A binder at this site has to cover aromatic and aliphatic side chains, spread over a helix and nearby loops, while also accommodating charged lysines and exposed backbone. The target is a SnoaL-like polyketide cyclase from Bacteroidota. Every structure here is computed, and every binding outcome is inferred from those models, not measured.

Target sequence: MSNKRELDNLSPVEKVLHFWNNVWSPPYNLDLIDELMVEDFIITNSGKDIIGRDNFKAWVAGFLKTVTDSKLENLEIFESKDGTRVVSRWKFTGYHNGMFGITPNGKPIELTGTAIWEIRDNKLAHNWVERSAFEVYKQLI

Starting minibinder, 66 residues: SPKLQKHIDKLEIFVINNPGMDKEKLKKIVRKKLQKFLKKNGMSLTPKPMEILIEMLMALRPAINQ

Predicted starting complex, target first:
Amino acid sequence: MSNKRELDNLSPVEKVLHFWNNVWSPPYNLDLIDELMVEDFIITNSGKDIIGRDNFKAWVAGFLKTVTDSKLENLEIFESKDGTRVVSRWKFTGYHNGMFGITPNGKPIELTGTAIWEIRDNKLAHNWVERSAFEVYKQLI
Amino acid sequence: SPKLQKHIDKLEIFVINNPGMDKEKLKKIVRKKLQKFLKKNGMSLTPKPMEILIEMLMALRPAINQ
């Protein structure tokens, strides 16, 4: 488990990877959100914002309950020359346990996405994401 | 349900082919079409999945003033 000074030394890419490898995959360490993100963090998902690090943390906790044995794999990741942006393509897998309010049935899911991350004050500040949510939804109903 | 999936594909096409329709009018028509299909086929969606589906279909609307 990394301490605060160790996290501050991660590159922009390493910060994003650390978040995904430990929050969206085992051990699902949600407290890393407090360490890696600014207090006024925003996620913009298909044009809809969740504003505030605490609100984001609560949203992540809720989402993780809807998919069992989940993990996130980066397919491609890189940062801008000035280190203020990280771009990632990723794949999130697991088993349906209540996604979209649909009755759990354990069906395997594969959700893909592309994200742009903003770095500000040496922390994650904004995530703009587009995901294959509608295709997964159609598979589950 | 492949039958429901096919119906949703038709609703997608309907939304895309009505780019000038008022959003609230289009939403009402799409909801009615979906409800009729579900009833006819002995299917149901609880309220949360229903509203999510409607919003996902509305997100397919072309930009109106482009």
């Amino acid at each position: 488990m990394s301490n605060k000074r160790e996290l501050d030394n991660l590159s922009p890419v390493e910060k994003v990877l650390h978040f995904w490898n430990n929050v969206w995959s085992p051990p699902y360490n949600l407290d890393l959100i407090d360490e890696l993100m600014v207090e006024d963090f925003i996620i913009t998902n298909s044009g809809k914002d969740i504003i505030g690090r605490d609100n984001f943390k609560a949203w992540v906790a809720g989402f993780l309950k809807t998919v069992t044995d989940s993990k996130l794999e980066n397919l491609e990741i890189f940062e801008s020359k000035d280190g203020t942006r990280v771009v990632s393509r990723w794949k999130f897998t697991g088993y349906h346990n209540g996604m979209f309010g649909i009755t759990p049935n354990g069906k395997p899911i594969e959700l893909t996405g592309t994200a742009i991350w903003e770095i500000r004050d040496n922390k994650l500040a904004h995530n703009w994401v587009e995901r294959s949510a509608f295709e997964v939804y159609k598979q589950l109903i | 349900s492949p039958k429901l999936q096919k119906h949703i594909d038709k609703l997608e096409i309907f939304v895309i082919n009505n780019p000038g329709m008022d959003k609230e009018k289009l939403k009402k028509i799409v909801r009615k079409k979906l409800q009729k299909f579900l009833k006819k086929n002995g299917m149901s969606l609880t309220p949360k999945p229903m509203e999510i589906l409607i919003e996902m279909l509305m997100a397919l609307r072309p930009a109106i003033n482009q």

Binder helix 1 lies against target Phe134, Lys138 and Ile141. Binder helix 3 covers target Ala133, Phe134 and Tyr137, along with the loop from Phe100 to Ile102. Each variant is made from the running best, initially this design, and compared with it.

With I52L, in helix 3, predicted binding is reduced. Binder Ile52 rests against target Phe100 and Tyr137, whereas the leucine variant cannot be placed reliably. The two side chains are isomers, so shape is a likelier cause than hydrophobicity.

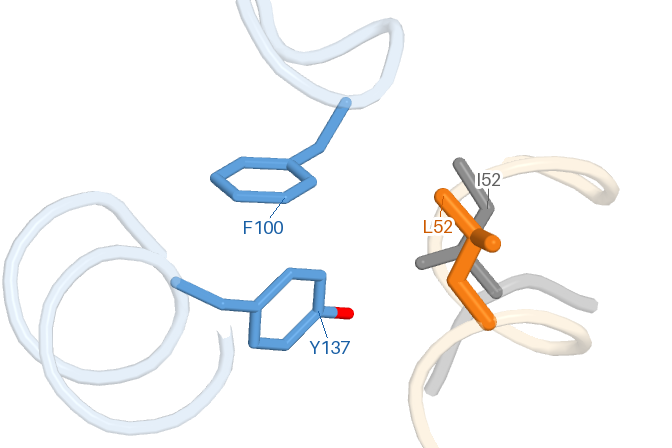
I52L beside target Phe100 and Tyr137, with the old side chain gray, the new one orange and target residues blue. Here and below, any dashes link polar atoms that lie close in one sampled model; the text goes by what most predictions agree on, which may be fewer bonds.

L53A, one residue along, leaves predicted binding unchanged. Binder Leu53 touches target Phe134 and Tyr137, and alanine keeps only Tyr137, suggesting that the extra reach is dispensable. The starting design remains the running best.

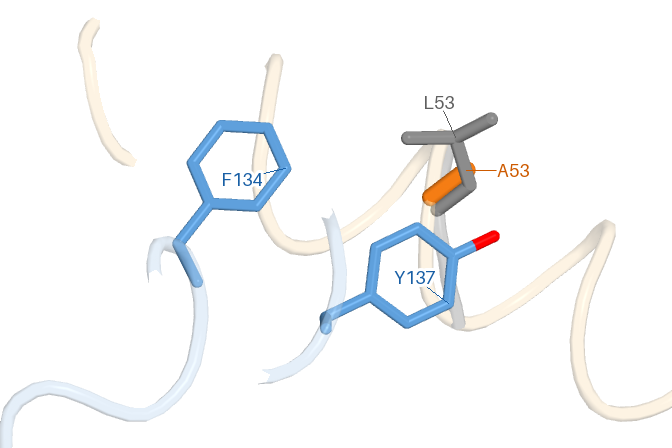
L53A with target Phe134 and Tyr137.

M56F, in helix 3, greatly improves predicted binding and gives a new running best. Both side chains meet target Phe100, Ala133, Phe134 and Tyr137, but a rigid ring probably fills this aromatic pocket better than flexible methionine. Binder Glu55 also gains a salt bridge to target Lys48.

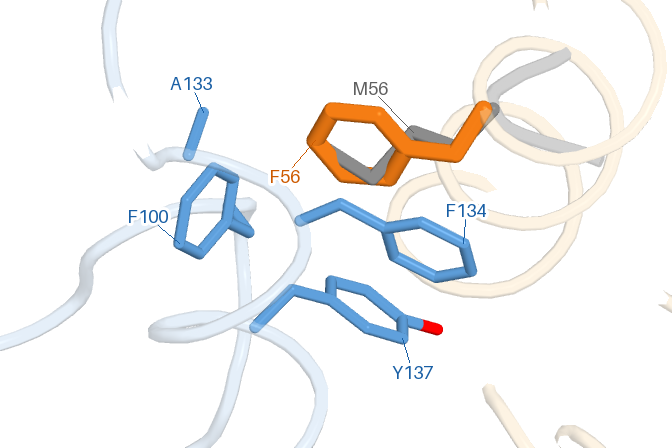
M56F among target Phe100, Ala133, Phe134 and Tyr137.

After L53M, predicted binding is sharply reduced. Leucine's packing against target Phe134 and Tyr137 gives way to a complex too uncertain to interpret. Since alanine was tolerated earlier, the longer methionine may simply be hard to accommodate.

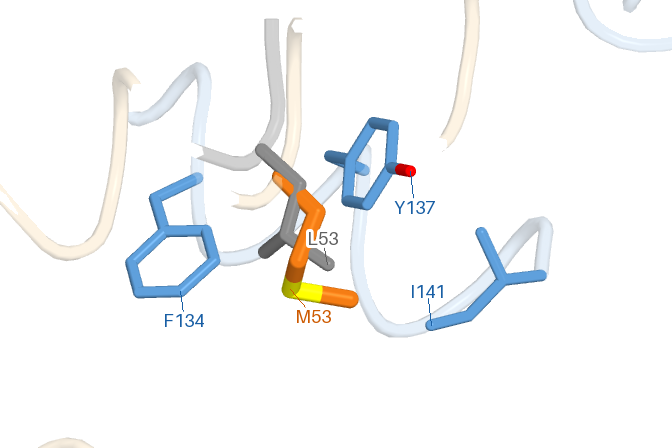
L53M near target Phe134, Tyr137 and Ile141.

Together, Q5N and I13V in helix 1 and L53G in helix 3 improve predicted binding, and all are carried forward. Binder Asn5, like glutamine, touches target Lys138 and hydrogen-bonds to its backbone. Position 13 has no lasting target contact either way. Binder Gly53 loses target Phe134 and only grazes Tyr137, while binder Leu45, in a loop, now meets target Ile141. No single replacement can be credited.

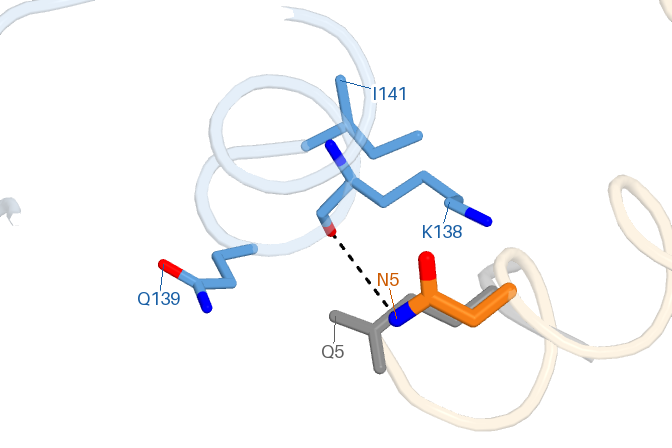
Q5N beside target Lys138, Gln139 and Ile141.

Predicted binding is improved by P49A, near the start of helix 3, and the replacement joins the running best. Alanine gives up proline's contact with target Gly101 but keeps Ile102 and the backbone hydrogen bond to Tyr137. Binder Thr46 gains a hydrogen bond to the Gly101 backbone, perhaps because removing the ring lets the two loops settle together.

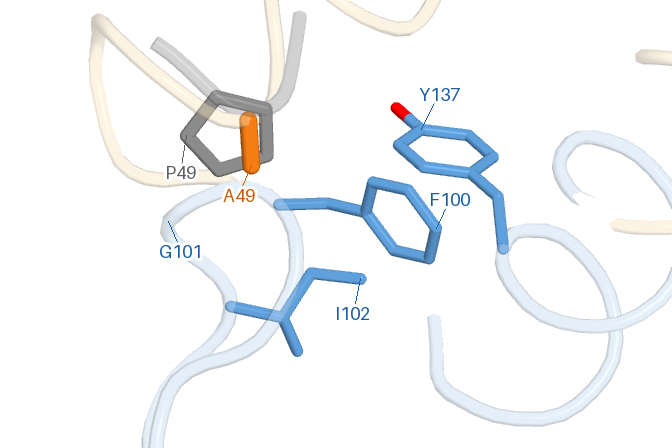
P49A with target Phe100, Gly101, Ile102 and Tyr137.

L4R, in helix 1, greatly reduces predicted binding. Leucine lies against target Ile141, while arginine finds no stable partner. Binder Met43 reaches Ile141 instead, but binder Ser1, Asn5 and Thr46 lose their hydrogen bonds to the target backbone. A charge at this nonpolar contact appears to disturb the wider pose.

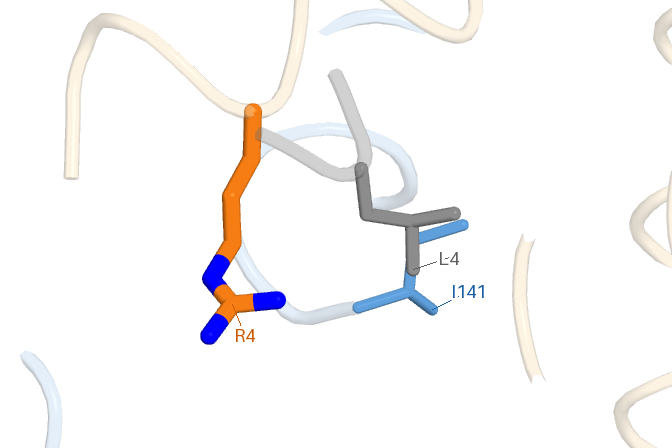
L4R near target Ile141, with the old binder laid onto the new pose.

The reversion N5Q leaves predicted binding unchanged, and Asn5 stays. Glutamine preserves the hydrogen bond to the backbone of target Lys138 and adds some packing on that residue. Either amide seems adequate, so Q5N is unlikely to explain the earlier gain alone.

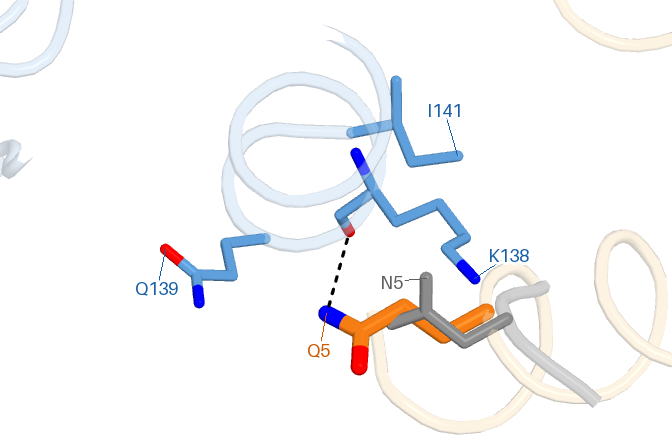
N5Q beside target Lys138, Gln139 and Ile141.

When N5Q, H7Y and E55D are combined, predicted binding is essentially unchanged, and none is kept. Binder Gln5 again engages target Lys138, and position 7 in helix 1 has no persistent target contact as either residue. In helix 3, the shorter Asp55 loses the salt bridge and only brushes target Lys48, with no evident net cost.

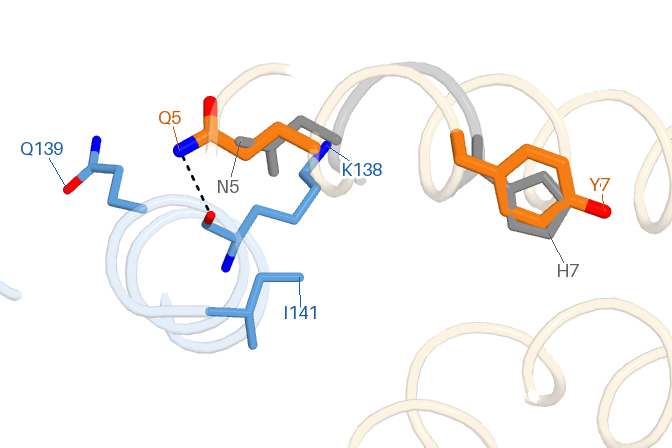
N5Q and H7Y with target Lys138, Gln139 and Ile141.

The variant carrying N5A, L45H and I52L shows greatly reduced predicted binding. Binder Ala5 has no amide to bond with the backbone of target Lys138. Binder His45 still touches target Ile141, Leu52 keeps target Phe100 but loses Tyr137, and the binder's own Lys48 gains contact with Phe100. I52L was unfavorable alone and plausibly contributes, but the shares cannot be separated.

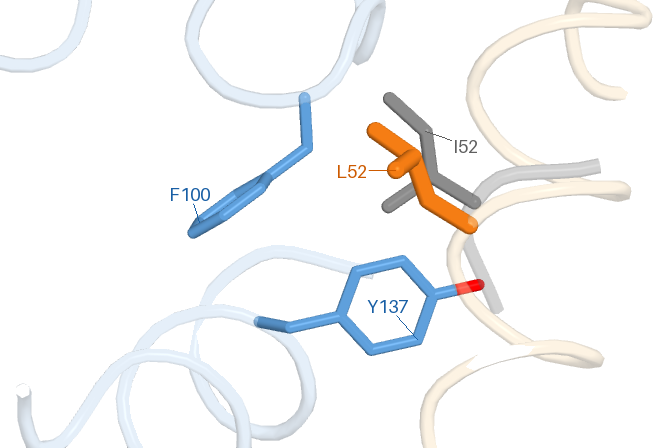
I52L with target Phe100 and Tyr137.

E55D alone leaves predicted binding unchanged, so Glu55 remains. This time aspartate does hold the salt bridge to target Lys48. Either acid appears to serve, though the shorter one pairs less consistently across variants.

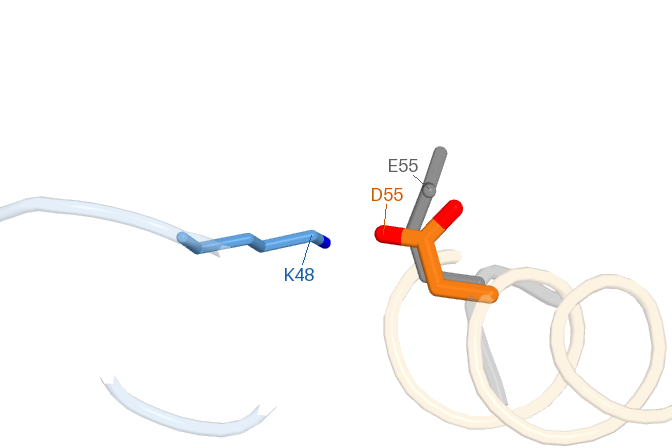
E55D opposite target Lys48.

With L60Y, farther along helix 3, predicted binding is unchanged and leucine stays. Tyrosine leans on target Phe134, which leucine scarcely reaches, but binder Glu12 loses both its contact with Phe134 and its salt bridge to target Lys138. Gain and loss may cancel.

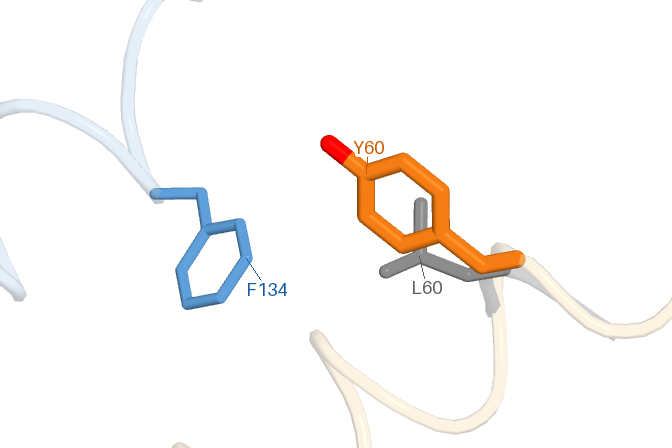
L60Y beside target Phe134.

F56I strongly reduces predicted binding. Isoleucine retains target Ala133, Phe134 and Tyr137 but misses Phe100. Binder Glu12 loses its salt bridge to target Lys138 and binder Ile52 parts from Tyr137, although binder Leu60 picks up Phe134. The short, branched side chain seems unable to span the pocket.

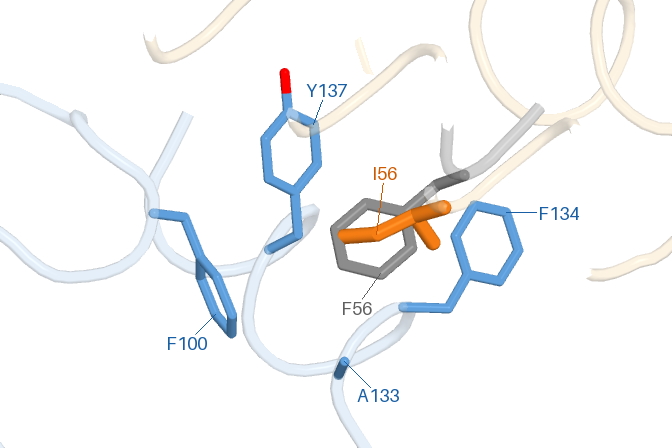
F56I among target Phe100, Ala133, Phe134 and Tyr137.

For F56L, predicted binding is also greatly reduced. Target Phe100 again drops out of this position's contacts, and binder Leu60 again meets target Phe134. The Glu12 salt bridge survives here, which points to the pocket as the shared problem. Methionine reached Phe100 yet trailed phenylalanine, so both reach and ring shape probably matter.

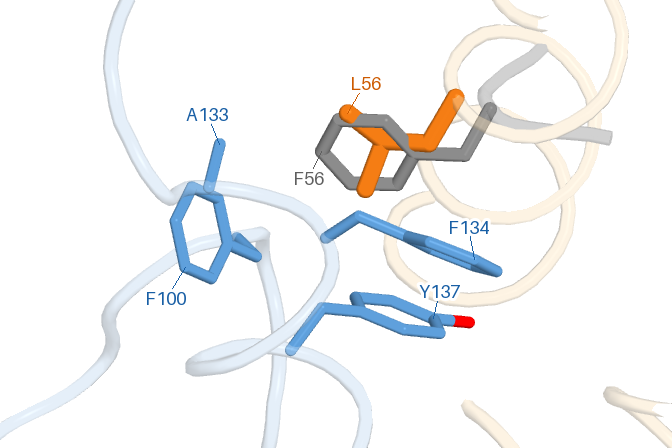
F56L among target Phe100, Ala133, Phe134 and Tyr137.

A49M reduces predicted binding by a wide margin. Methionine keeps alanine's interactions with target Ile102 and Tyr137 and adds Ile141. However, the hydrogen bond from binder Thr46 to target Gly101 and the salt bridge from binder Glu55 to target Lys48 both disappear. Bulk here may wedge the surfaces apart.

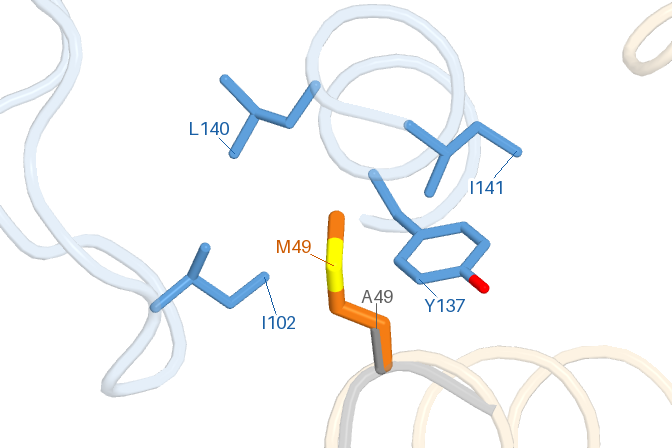
A49M near target Ile102, Tyr137, Leu140 and Ile141, with the old binder laid onto the new pose.

Predicted binding is reduced with N5D. Aspartate loses the hydrogen bond to the backbone of target Lys138 and hardly contacts that residue. It matches asparagine in size but lacks the amide NH2, suggesting that this position needs a hydrogen-bond donor.

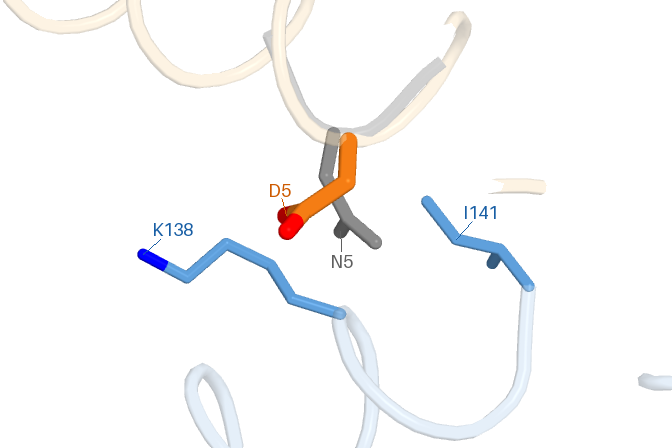
N5D beside target Lys138 and Ile141.

E55H reduces predicted binding. Histidine still lies against target Lys48 but forms no salt bridge. Since aspartate is tolerated even when loosely paired, negative charge near this lysine may matter more than exact geometry.

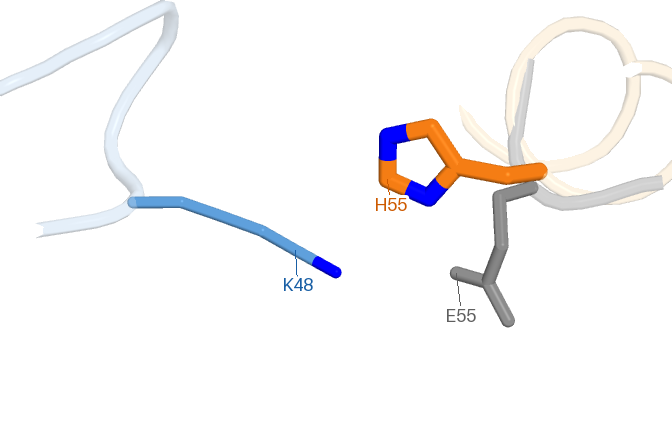
E55H opposite target Lys48.

With I52Y, predicted binding is unchanged, and Ile52 stays. Tyrosine contacts target Phe100 and Tyr137 just as isoleucine does. A larger side chain evidently fits, and leucine's weakness may lie in failing to engage both rings.

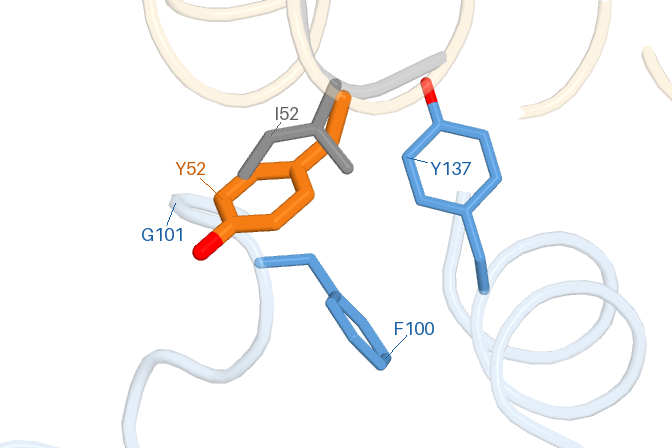
I52Y with target Phe100, Gly101 and Tyr137.

The overall best design is the one reached with P49A, carrying Q5N, I13V, P49A, L53G and M56F. Its predicted binding is greatly improved over the start, and its interface is modelled with confidence.

Final sequence: SPKLNKHIDKLEVFVINNPGMDKEKLKKIVRKKLQKFLKKNGMSLTPKAMEIGIEFLMALRPAINQ

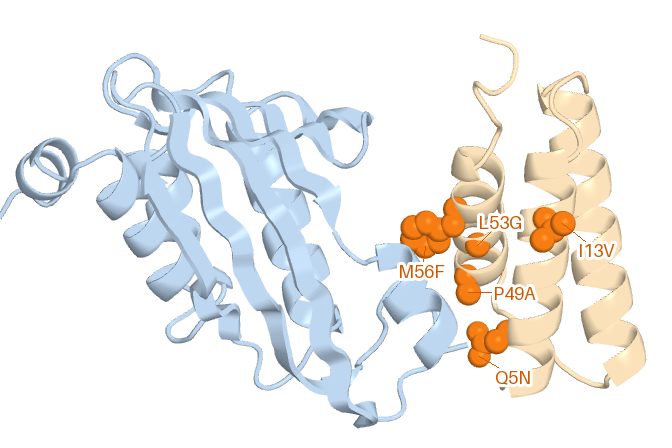
The final complex, with the target pale blue, the binder pale orange and side chains that differ from the start as orange spheres.

Against this target, the predictions favor phenylalanine at binder position 56, spanning target Phe100, Ala133, Phe134 and Tyr137. Beside it, they favor isoleucine or tyrosine at 52 to meet both Phe100 and Tyr137, and a small alanine at 49, which appears to let binder Thr46 reach the target loop. Position 53 can be small too. At the edges, the preferred binder residues are leucine at 4 against target Ile141, an amide at 5 for the backbone of target Lys138, and an acid at 55 facing target Lys48. Binder Ile8, Glu12 and Leu57 also cover target Phe134, though their preferences are untested.

The predictions disfavor leucine or isoleucine at 56, leucine at 52, methionine at 49 or 53, arginine at 4, aspartate at 5 and histidine at 55. They also give no reward for an added contact that comes at the expense of existing hydrogen bonds or salt bridges.